Shaping a nanobody against a RiboL-PSP-HEPN domain-containing protein

The surface covered by this nanobody, on a bacterial RiboL-PSP-HEPN domain-containing protein, was part helix and part loop, with charged side chains scattered among nonpolar ones. All structures and outcomes here were computed rather than measured, so take each effect on binding as a prediction.

The target sequence was: MEEPKRHVINLDALPKMYPTHSHEPIFWESLGRVVATFGFLEETLTKAIFAFTGTKPYSEEEVQKALDNWERKLQKALSDQLCNLIDTYGKAVREHPDATISNLDKLLEQLKEASKMRNVICHGSWRTPNSEGASVPFFVNRQQEKFDTAIDVDYLLQLQKSVSELICAVIDTVTHMGWQFPGSSGPGRIIWESQDHRSDLR

The starting nanobody was: QVKLEESGGGLVQAGGSLRLSCAASGRTFSIDNMGWFRQTPGKERELVAAILIGFGLTHYADSVKGRFTISRDNAKSTVYLQMNSLKPEDTAVYYCAARKILSEWDYWGPGTQVTVSS

Co-folded model of the target and the binder:
């Protein structure tokens, strides 16, 4: 009886920076900037949620309920945090009795589209680029739908700019209320003075 | 039940310009991605340009980059294809298409002829 031959990858024979070696460095820089920009969007949404929930009046009984609900939401956010943040942000604005945010539905639609692209960018497996420097990342969602768009540097730069514009739009919904954006030195009334704003939901 | 209607096709000389329009009607809340395809006789349809309607992210075929611009009207479910520096190779039937992103292109217009003479 013959056993099949066994092979082990020779790491020293692999190209430098395997398996990322086939794209130009500018592609990876652009991708990294997109990932970082999505991280800042998530922080921005969290701060906006605290602004709209922290300025809402609560009874003493409601404060404990709000804290319990918030902790439960953190436990749920393990696998798709951006989508959960978007829904929580939308609810926080709609439930604020003094909120006068126009175009919220449009902003939420744009945030949800960005969340779909974040999943592709962060979870896709990057294939060898074509002669124009574009590649279709291998990504399949839970509905078994496969991403089909070739992505190049220009696409990544567009995406980075568009997510930056969404960040600014979210900040504007807070400062439009006359509030200083939490943790900033920008204009408006200070509504946050501690490091852990979550404990001030009264 | 999304209905797409193209307009703006026609005959133009090489180096000229045309602007195609695609108006979407019906259940337009169910789509978020629109695009333009083109087809020459004997060949398969090819994607020319696409846009995410709400987000505004655009994608172009390499053969049209720098010459064609896809855009949308914020107040309408309408997309445009501005076609500049037209070449005889751009002669084709241009189809508007729509979908929900990641899904198949399920909605198609009847097409509009673009003919670029030398």
């Amino acid at each position: 009886m013959e056993e099949p031959k066994r092979h082990v990858i020779n790491l020293d024979a692999l190209p430098k920076m395997y398996p990322t070696h086939s794209h130009e460095p500018i592609f990876w820089e652009s991708l990294g900037r997109v990932v970082a920009t999505f991280g800042f969007l998530e922080e921005t949404l969290t701060k906006a949620i605290f602004a709209f929930t922290g300025t809402k009046p609560y009874s003493e009984e409601e404060v404990q309920k709000a804290l319990d609900n918030w902790e439960r939401k953190l436990q749920k956010a393990l696998s798709d945090q951006l989508c959960n943040l978007i829904d929580t942000y939308g609810k926080a604005v709609r439930e604020h009795p003094d909120a006068t945010i126009s175009n919220l539905d449009k902003l939420l639609e744009q945030l949800k589209e960005a969340s779909k692209m974040r999943n592709v960018i962060c979870h896709g497996s990057w294939r060898t680029p074509n002669s124009e420097g574009a590649s279709v990342p291998f990504f399949v969602n839970r509905q078994q739908e496969k991403f089909d768009t070739a992505i190049d540097v220009d696409y990544l730069l567009q995406l980075q700019k568009s997510v930056s514009e969404l960040i600014c739009a979210v900040i504007d919904t807070v400062t439009h209320m006359g509030w200083q954006f939490p943790g900033s030195s920008g204009p408006g009334r200070i509504i946050w003075e501690s490091q852990d704003h979550r404990s001030d939901l009264r | 039940q999304v209905k797409l209607e193209e307009s703006g096709g026609g005959l133009v000389q090489a180096g000229g310009s045309l602007r195609l329009s695609c108006a979407a009607s019906g259940r337009t809340f169910s789509i978020d991605n629109m695009g333009w395809f083109r087809q020459t006789p004997g060949k398969e349809r090819e994607l020319v340009a696409a846009i995410l309607i709400g987000f505004g992210l655009t994608h172009y075929a390499d053969s049209v980059k720098g010459r064609f611009t896809i855009s949308r009207d914020n107040a309408k479910s309408t997309v445009y294809l501005q076609m500049n520096s037209l070449k005889p190779e751009d002669t084709a039937v241009y189809y508007c298409a729509a979908r929900k992103i990641l899904s198949e292109w399920d909605y198609w217009g009847p097409g509009t002829q673009v003919t670029v003479s030398s």

Numbering runs sequentially along each chain, without an antibody scheme. Every mutation was in the binder, and each variant was built on and compared with the best design so far, which I'll call the parent sequence.

At the start, the binder's CDR2 loop lay against the target's helices, with F55 and L57 making nonpolar contacts. CDR3 reached the target's loops, where binder R99 formed a salt bridge with target D148. From CDR1, D32 formed another with target K116.

Let's begin with L57Y, in CDR2. Against the target, this form was predicted to perform worse than the parent sequence. The leucine had rested against target Y155, Q158 and L159, and with tyrosine the binder could not be placed reliably. Perhaps the larger ring fitted poorly along that helix. Leucine stayed.

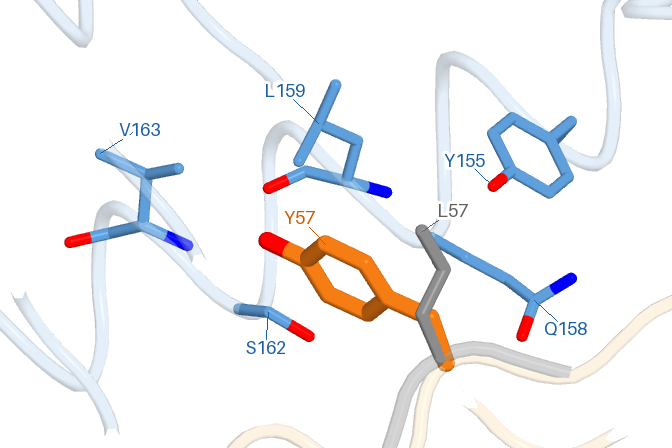
L57Y is overlaid on the earlier pose, with the old side chain gray, the new one orange and target residues including Y155, Q158 and L159 blue. In every panel, a dashed line is a polar contact in that particular model; the description keeps to bonds found in a majority of the models.

With G54S, also in CDR2, predicted affinity held at about the parent's level. Glycine made backbone hydrogen bonds to target Q110 and E113. Serine kept those, added hydrogen bonds to E109 and E113, and touched E109 and Q110. Polar groups give up water to bond with each other, which may be why the extra contacts brought no clear gain. The mutation was not kept.

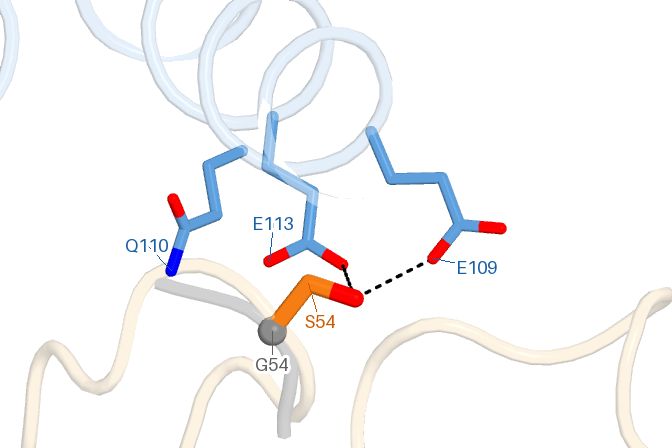
G54S is shown beside target E109, Q110 and E113.

For D32K/G54N/T58Q/L102R, spanning all three CDRs, computed affinity was far lower than the parent's. Previously, D32 had paired with target K116, G54 and T58 had hydrogen-bonded to the helices, and L102 had leaned on target N141 and F147. No dependable model of the new complex emerged. Lysine could have turned a salt bridge into a repulsion, and arginine put charge at a largely nonpolar contact, but no single mutation could be blamed.

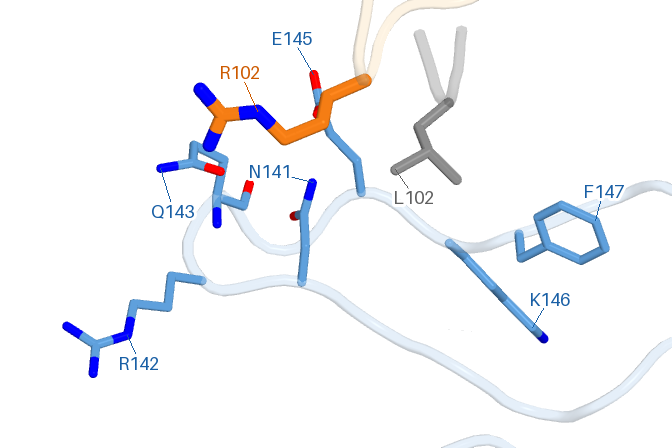
L102R is superimposed on the earlier pose, near target N141, E145 and F147.

The F29S/K100R/I101L/L102R form was predicted to perform far worse than the parent sequence, and its position on the target was uncertain. Binder F29 had made no consistent contact, while K100 and I101 had only grazed the target around K116. As the one well-engaged residue replaced, L102 was a natural suspect, although losing F29 could also have altered the shape of CDR1.

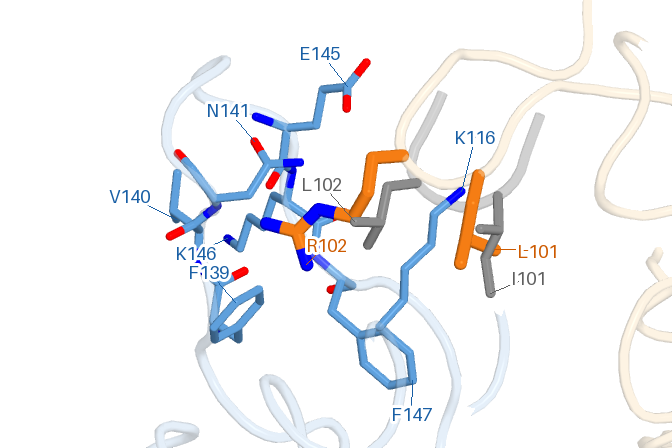
L102R and I101L are laid onto the earlier pose, with target K116, F139, N141 and F147.

With D32E/F55Y, modelled affinity diminished. Both mutations looked conservative, yet the binder no longer settled into a clear pose. F55 had sat against target E113, A114, L159, S162 and L166, a fairly nonpolar site where an added hydroxyl might have been hard to accommodate. Alternatively, the longer acid at position 32 may have disturbed the salt bridge to target K116.

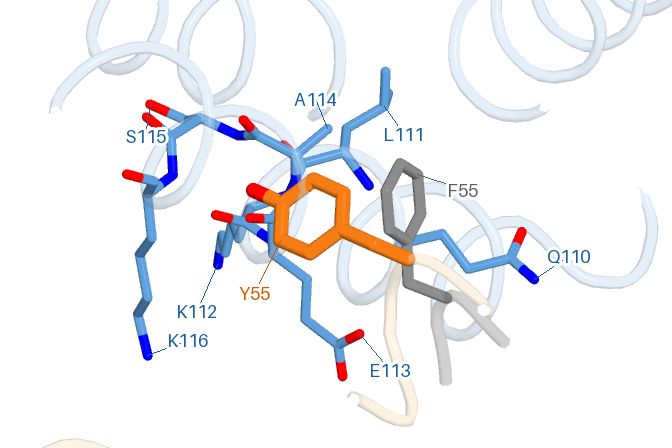
F55Y is overlaid on the earlier pose, beside target Q110, E113 and A114.

Variant G54Y/F55D/K100Y/I101W had lower predicted affinity than the parent. It replaced the packed ring of F55 with a small acid, and put bulky aromatics at the hydrogen-bonding glycine and two lightly engaged CDR3 positions. Burying a charge near target L159 and L166 would plausibly have been costly, but without a trustworthy pose the cause remained open.

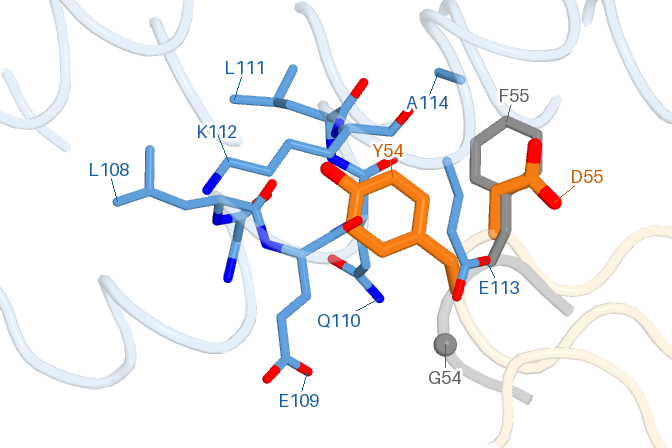
F55D and G54Y are placed on the earlier pose, along target residues L107 to A114.

Against the target, the S103D form was expected to do worse than the parent sequence. This CDR3 serine had hydrogen-bonded to target E145. The new arrangement could not be determined, but the likely explanation was simple: aspartate removed a hydrogen-bond donor and set one negative charge beside another.

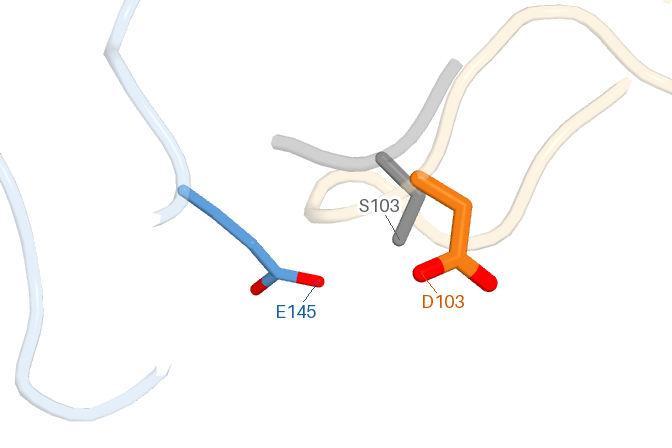
S103D is superimposed on the earlier pose, next to target E145.

With L102V, predicted affinity fell below the parent's, and the model gave no secure placement. Valine is nonpolar like leucine, but it is shorter and branches nearer the backbone. It may have failed to reach target N141 and F147 as leucine had, suggesting that shape mattered here as well as hydrophobicity.

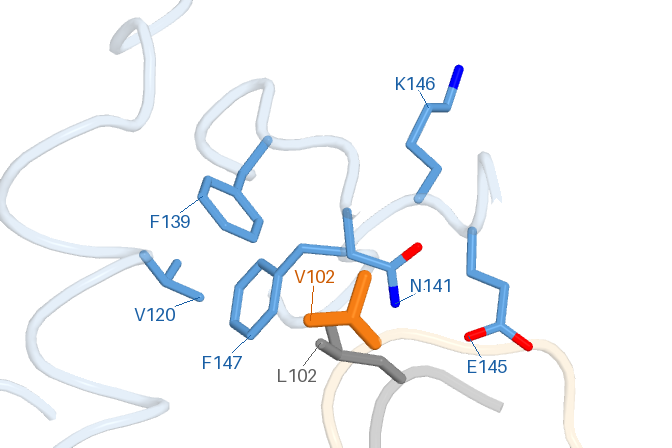
L102V is shown with target V120, F139, N141 and F147.

For I101L/L102S, computed affinity was far lower than the parent's, with no reliable new contacts to inspect. I101 had only brushed target K116 and M117, whereas L102 had been packed against the target's loop. A small polar serine would probably have lost that packing, in keeping with the valine result, though its effect was not isolated. The starting nanobody remained the parent.

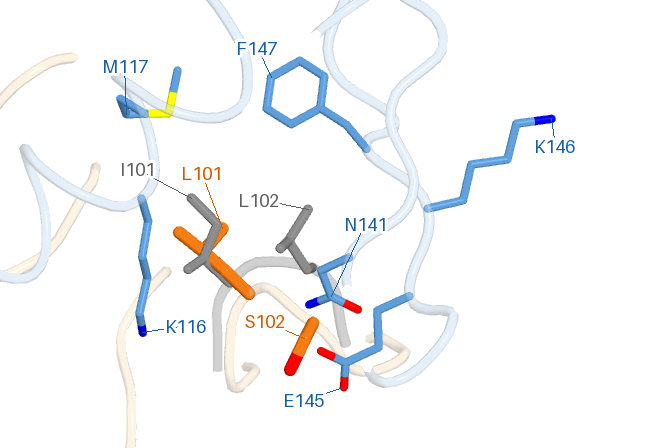
L102S and I101L are overlaid on the earlier pose, near target K116, M117, N141 and F147.

The L102F/S103G form was predicted to perform better than the parent sequence. Phenylalanine kept leucine's contacts with target N141 and F147 and extended to V120, F139 and E145. Glycine gave up the hydrogen bond to target E145, and the neighbouring binder residue I101 settled against target E113 and K116. The ring may have suited this partly aromatic patch, or glycine may have let the loop sit more comfortably. Both mutations were carried forward, with the credit unresolved.

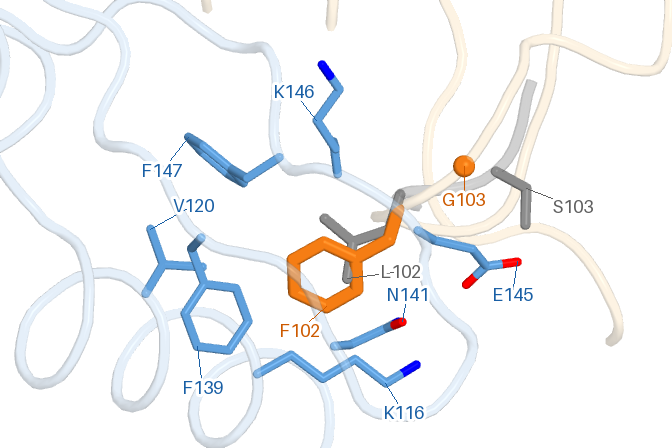
L102F and S103G are shown among target V120, F139, N141, E145 and F147.

With I101L alone, the new parent's predicted affinity was essentially retained. The side chain stayed on target K116 and traded E113 for M117, while binder H59 lost a hydrogen bond to the backbone of target A150. Either isomer seemed acceptable, which pointed further toward position 102 in the earlier losses involving I101L. The parent was unchanged.

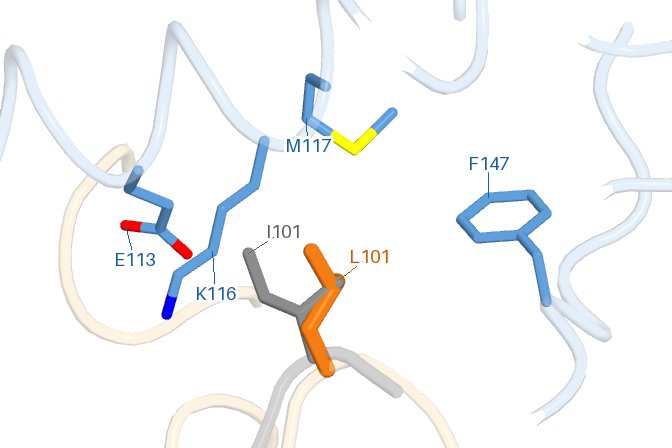
I101L is shown beside target E113, K116, M117 and F147.

Variant L52M, in CDR2, had a computed affinity similar to the parent's. Methionine lay against target E113 and M117 just as leucine had, although binder I101 lost its contact with E113. One flexible nonpolar side chain apparently did the job of another, and leucine was kept.

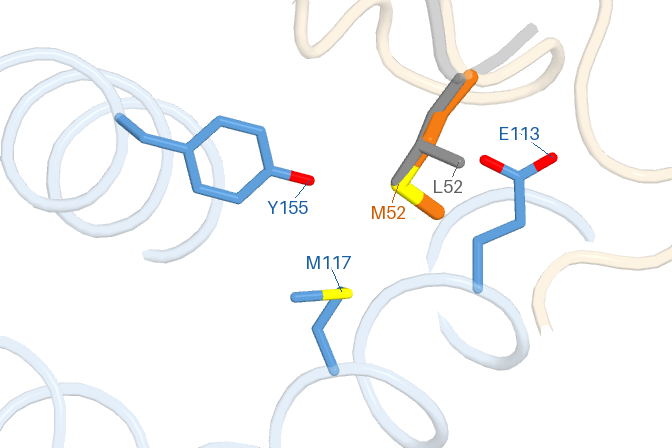
L52M is shown with target E113, M117 and Y155.

Against the target, the F55L form was predicted to perform far better than the parent sequence. Phenylalanine had touched target Q110, E113, A114, L159 and S162, with a backbone hydrogen bond to E113. Leucine packed only against E113, A114 and S162, but kept that bond and added a backbone hydrogen bond with S162. Elsewhere, binder H59 lost its contacts with target A150. The smaller side chain may have let CDR2 seat more favorably against the helices, outweighing the lost packing. F55L joined the parent sequence.

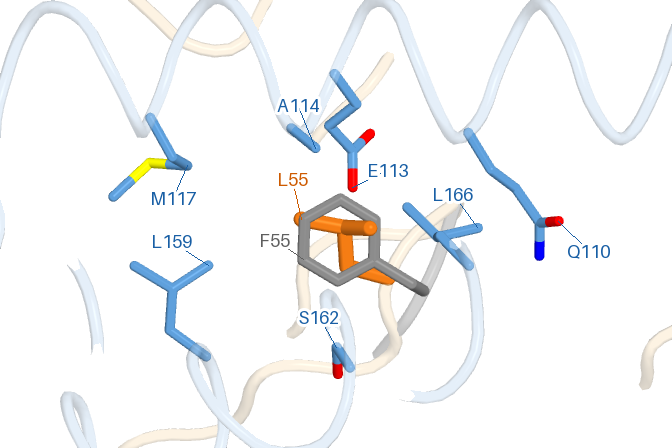
F55L is shown among target E113, A114, L159, S162 and L166.

With D32A/L52Y/L55I/G103Y, modelled affinity dropped sharply. Alanine removed the salt bridge to target K116. Y52 left target M117 for Y155 and a hydrogen bond to T149, while binder H59 lost its packing on those same two residues, as though displaced. I55 kept both backbone hydrogen bonds but shifted its packing from target S162 to Q110, and Y103 gained a hydrogen bond and packing with target E145. The new contacts apparently did not repay the losses, though their individual costs could not be separated.

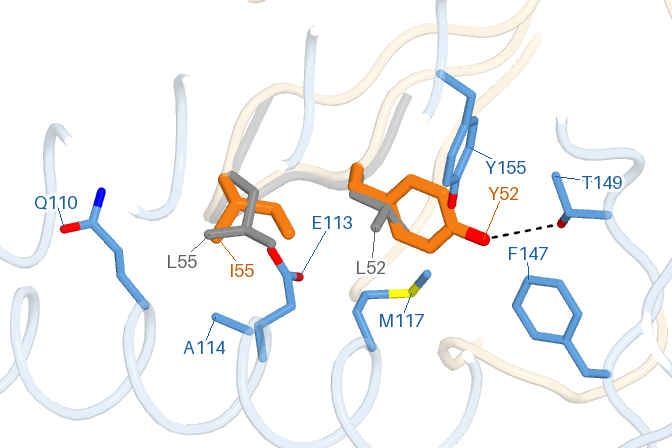
L55I and L52Y are shown with target E113, A114, M117, T149 and Y155.

For N33E/K100S/I101L/E104R, predicted affinity was higher than the parent's. Where I101 had touched target K116, leucine also reached M117 and F147, bridging helix and loop. E33 only skimmed target T149, and binder positions 100 and 104 made no lasting contact before or after. Since I101L alone had been neutral in an earlier parent, the contacts did not fully explain the gain. Changes in loop shape or charge may have contributed. All four mutations were carried forward.

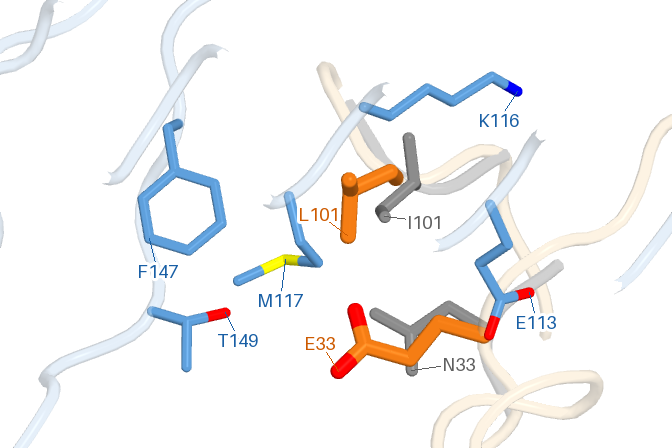
I101L and N33E are shown near target K116, M117, F147 and T149.

The L55K form was expected to perform far worse than the parent sequence, and it yielded no convincing pose. Leucine had fitted against target E113, A114 and S162. Although E113 offered an opposite charge, lysine would probably have had to bury its charged tip in largely nonpolar surroundings. Leucine stayed.

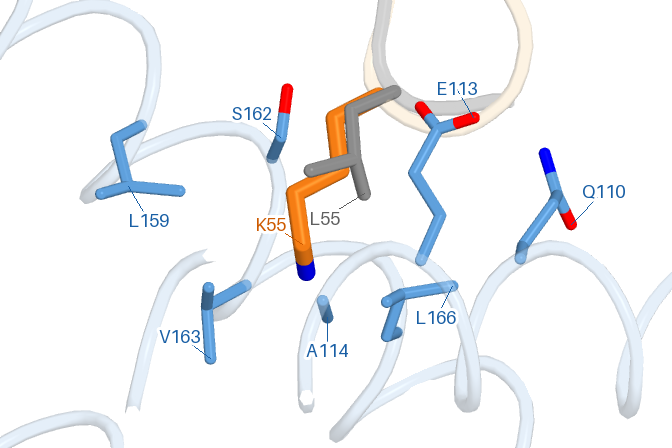
L55K is laid onto the earlier pose, among target E113, A114, L159 and S162.

With the reversion L55F, computed affinity diminished greatly. The ring reached target L159 and L166, and the binder's framework residue K65 gained a salt bridge with target D152, but the backbone hydrogen bond with S162 disappeared. The predictions had now preferred leucine in both directions and in different parents, suggesting that fit at this site mattered more than the extent of contact.

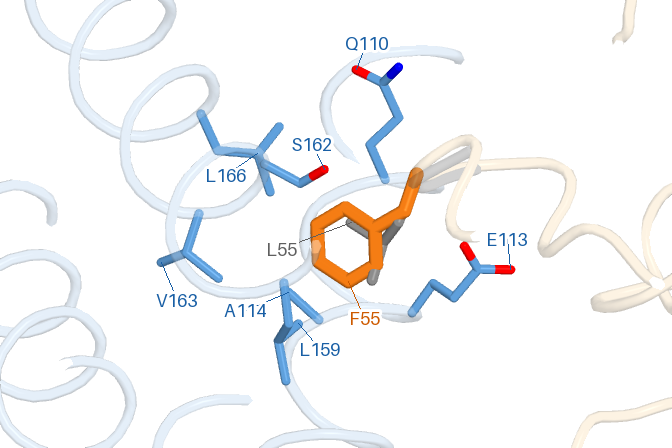
L55F is shown with target E113, A114, L159, S162 and L166.

For the reversion F102L, predicted affinity was similar to the parent's. Leucine lost the ring's contacts with target K116 and V120, kept F139, N141, E145 and F147, and added K146. An aromatic ring thus seemed dispensable in this setting, raising the possibility that S103G had contributed to the earlier paired gain. Phenylalanine stayed.

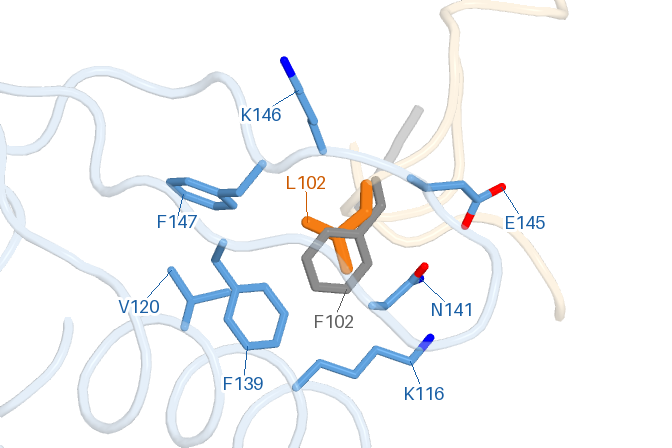
F102L is shown among target V120, F139, N141, K146 and F147.

The best design overall carried N33E/F55L/K100S/I101L/L102F/S103G/E104R. It had a confidently modelled interface and was predicted to bind far better than the starting nanobody.

Its sequence was: QVKLEESGGGLVQAGGSLRLSCAASGRTFSIDEMGWFRQTPGKERELVAAILIGLGLTHYADSVKGRFTISRDNAKSTVYLQMNSLKPEDTAVYYCAARSLFGRWDYWGPGTQVTVSS

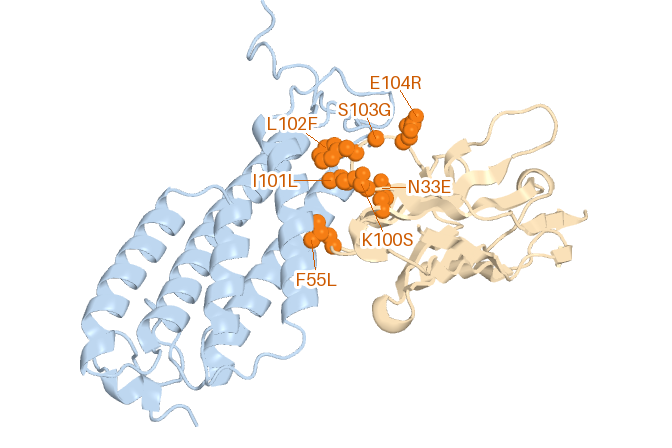
The whole final complex is shown with the target pale blue, the binder pale orange and the side chains that differ from the start as orange spheres.

So what did this target want from a binder? Most clearly, the predictions favored leucine at binder position 55, against target E113, A114 and S162. In CDR3 they favored a sizeable nonpolar residue at 102, either phenylalanine or leucine, against target F139, N141 and F147. Beside it, leucine or isoleucine served at 101, and glycine at 103 accompanied a gain without being tested alone.

Around those two sites, the favored design kept nonpolar L52 on target M117, L57 and H59 on target Y155, and hydrogen bonds from G54 and T58 to the helices. It also kept the salt bridges from binder D32 to target K116 and from binder R99 to target D148.

The predictions argued against charge or an aromatic ring at binder position 55, tyrosine at 57, valine at 102, and an acid at 103 facing target E145. Serine or arginine at 102 and replacements of D32 also looked unfavorable, though they appeared only alongside other mutations. Above all, the predictions favored side chains that fitted their sites, and adding contacts did not by itself make a better design.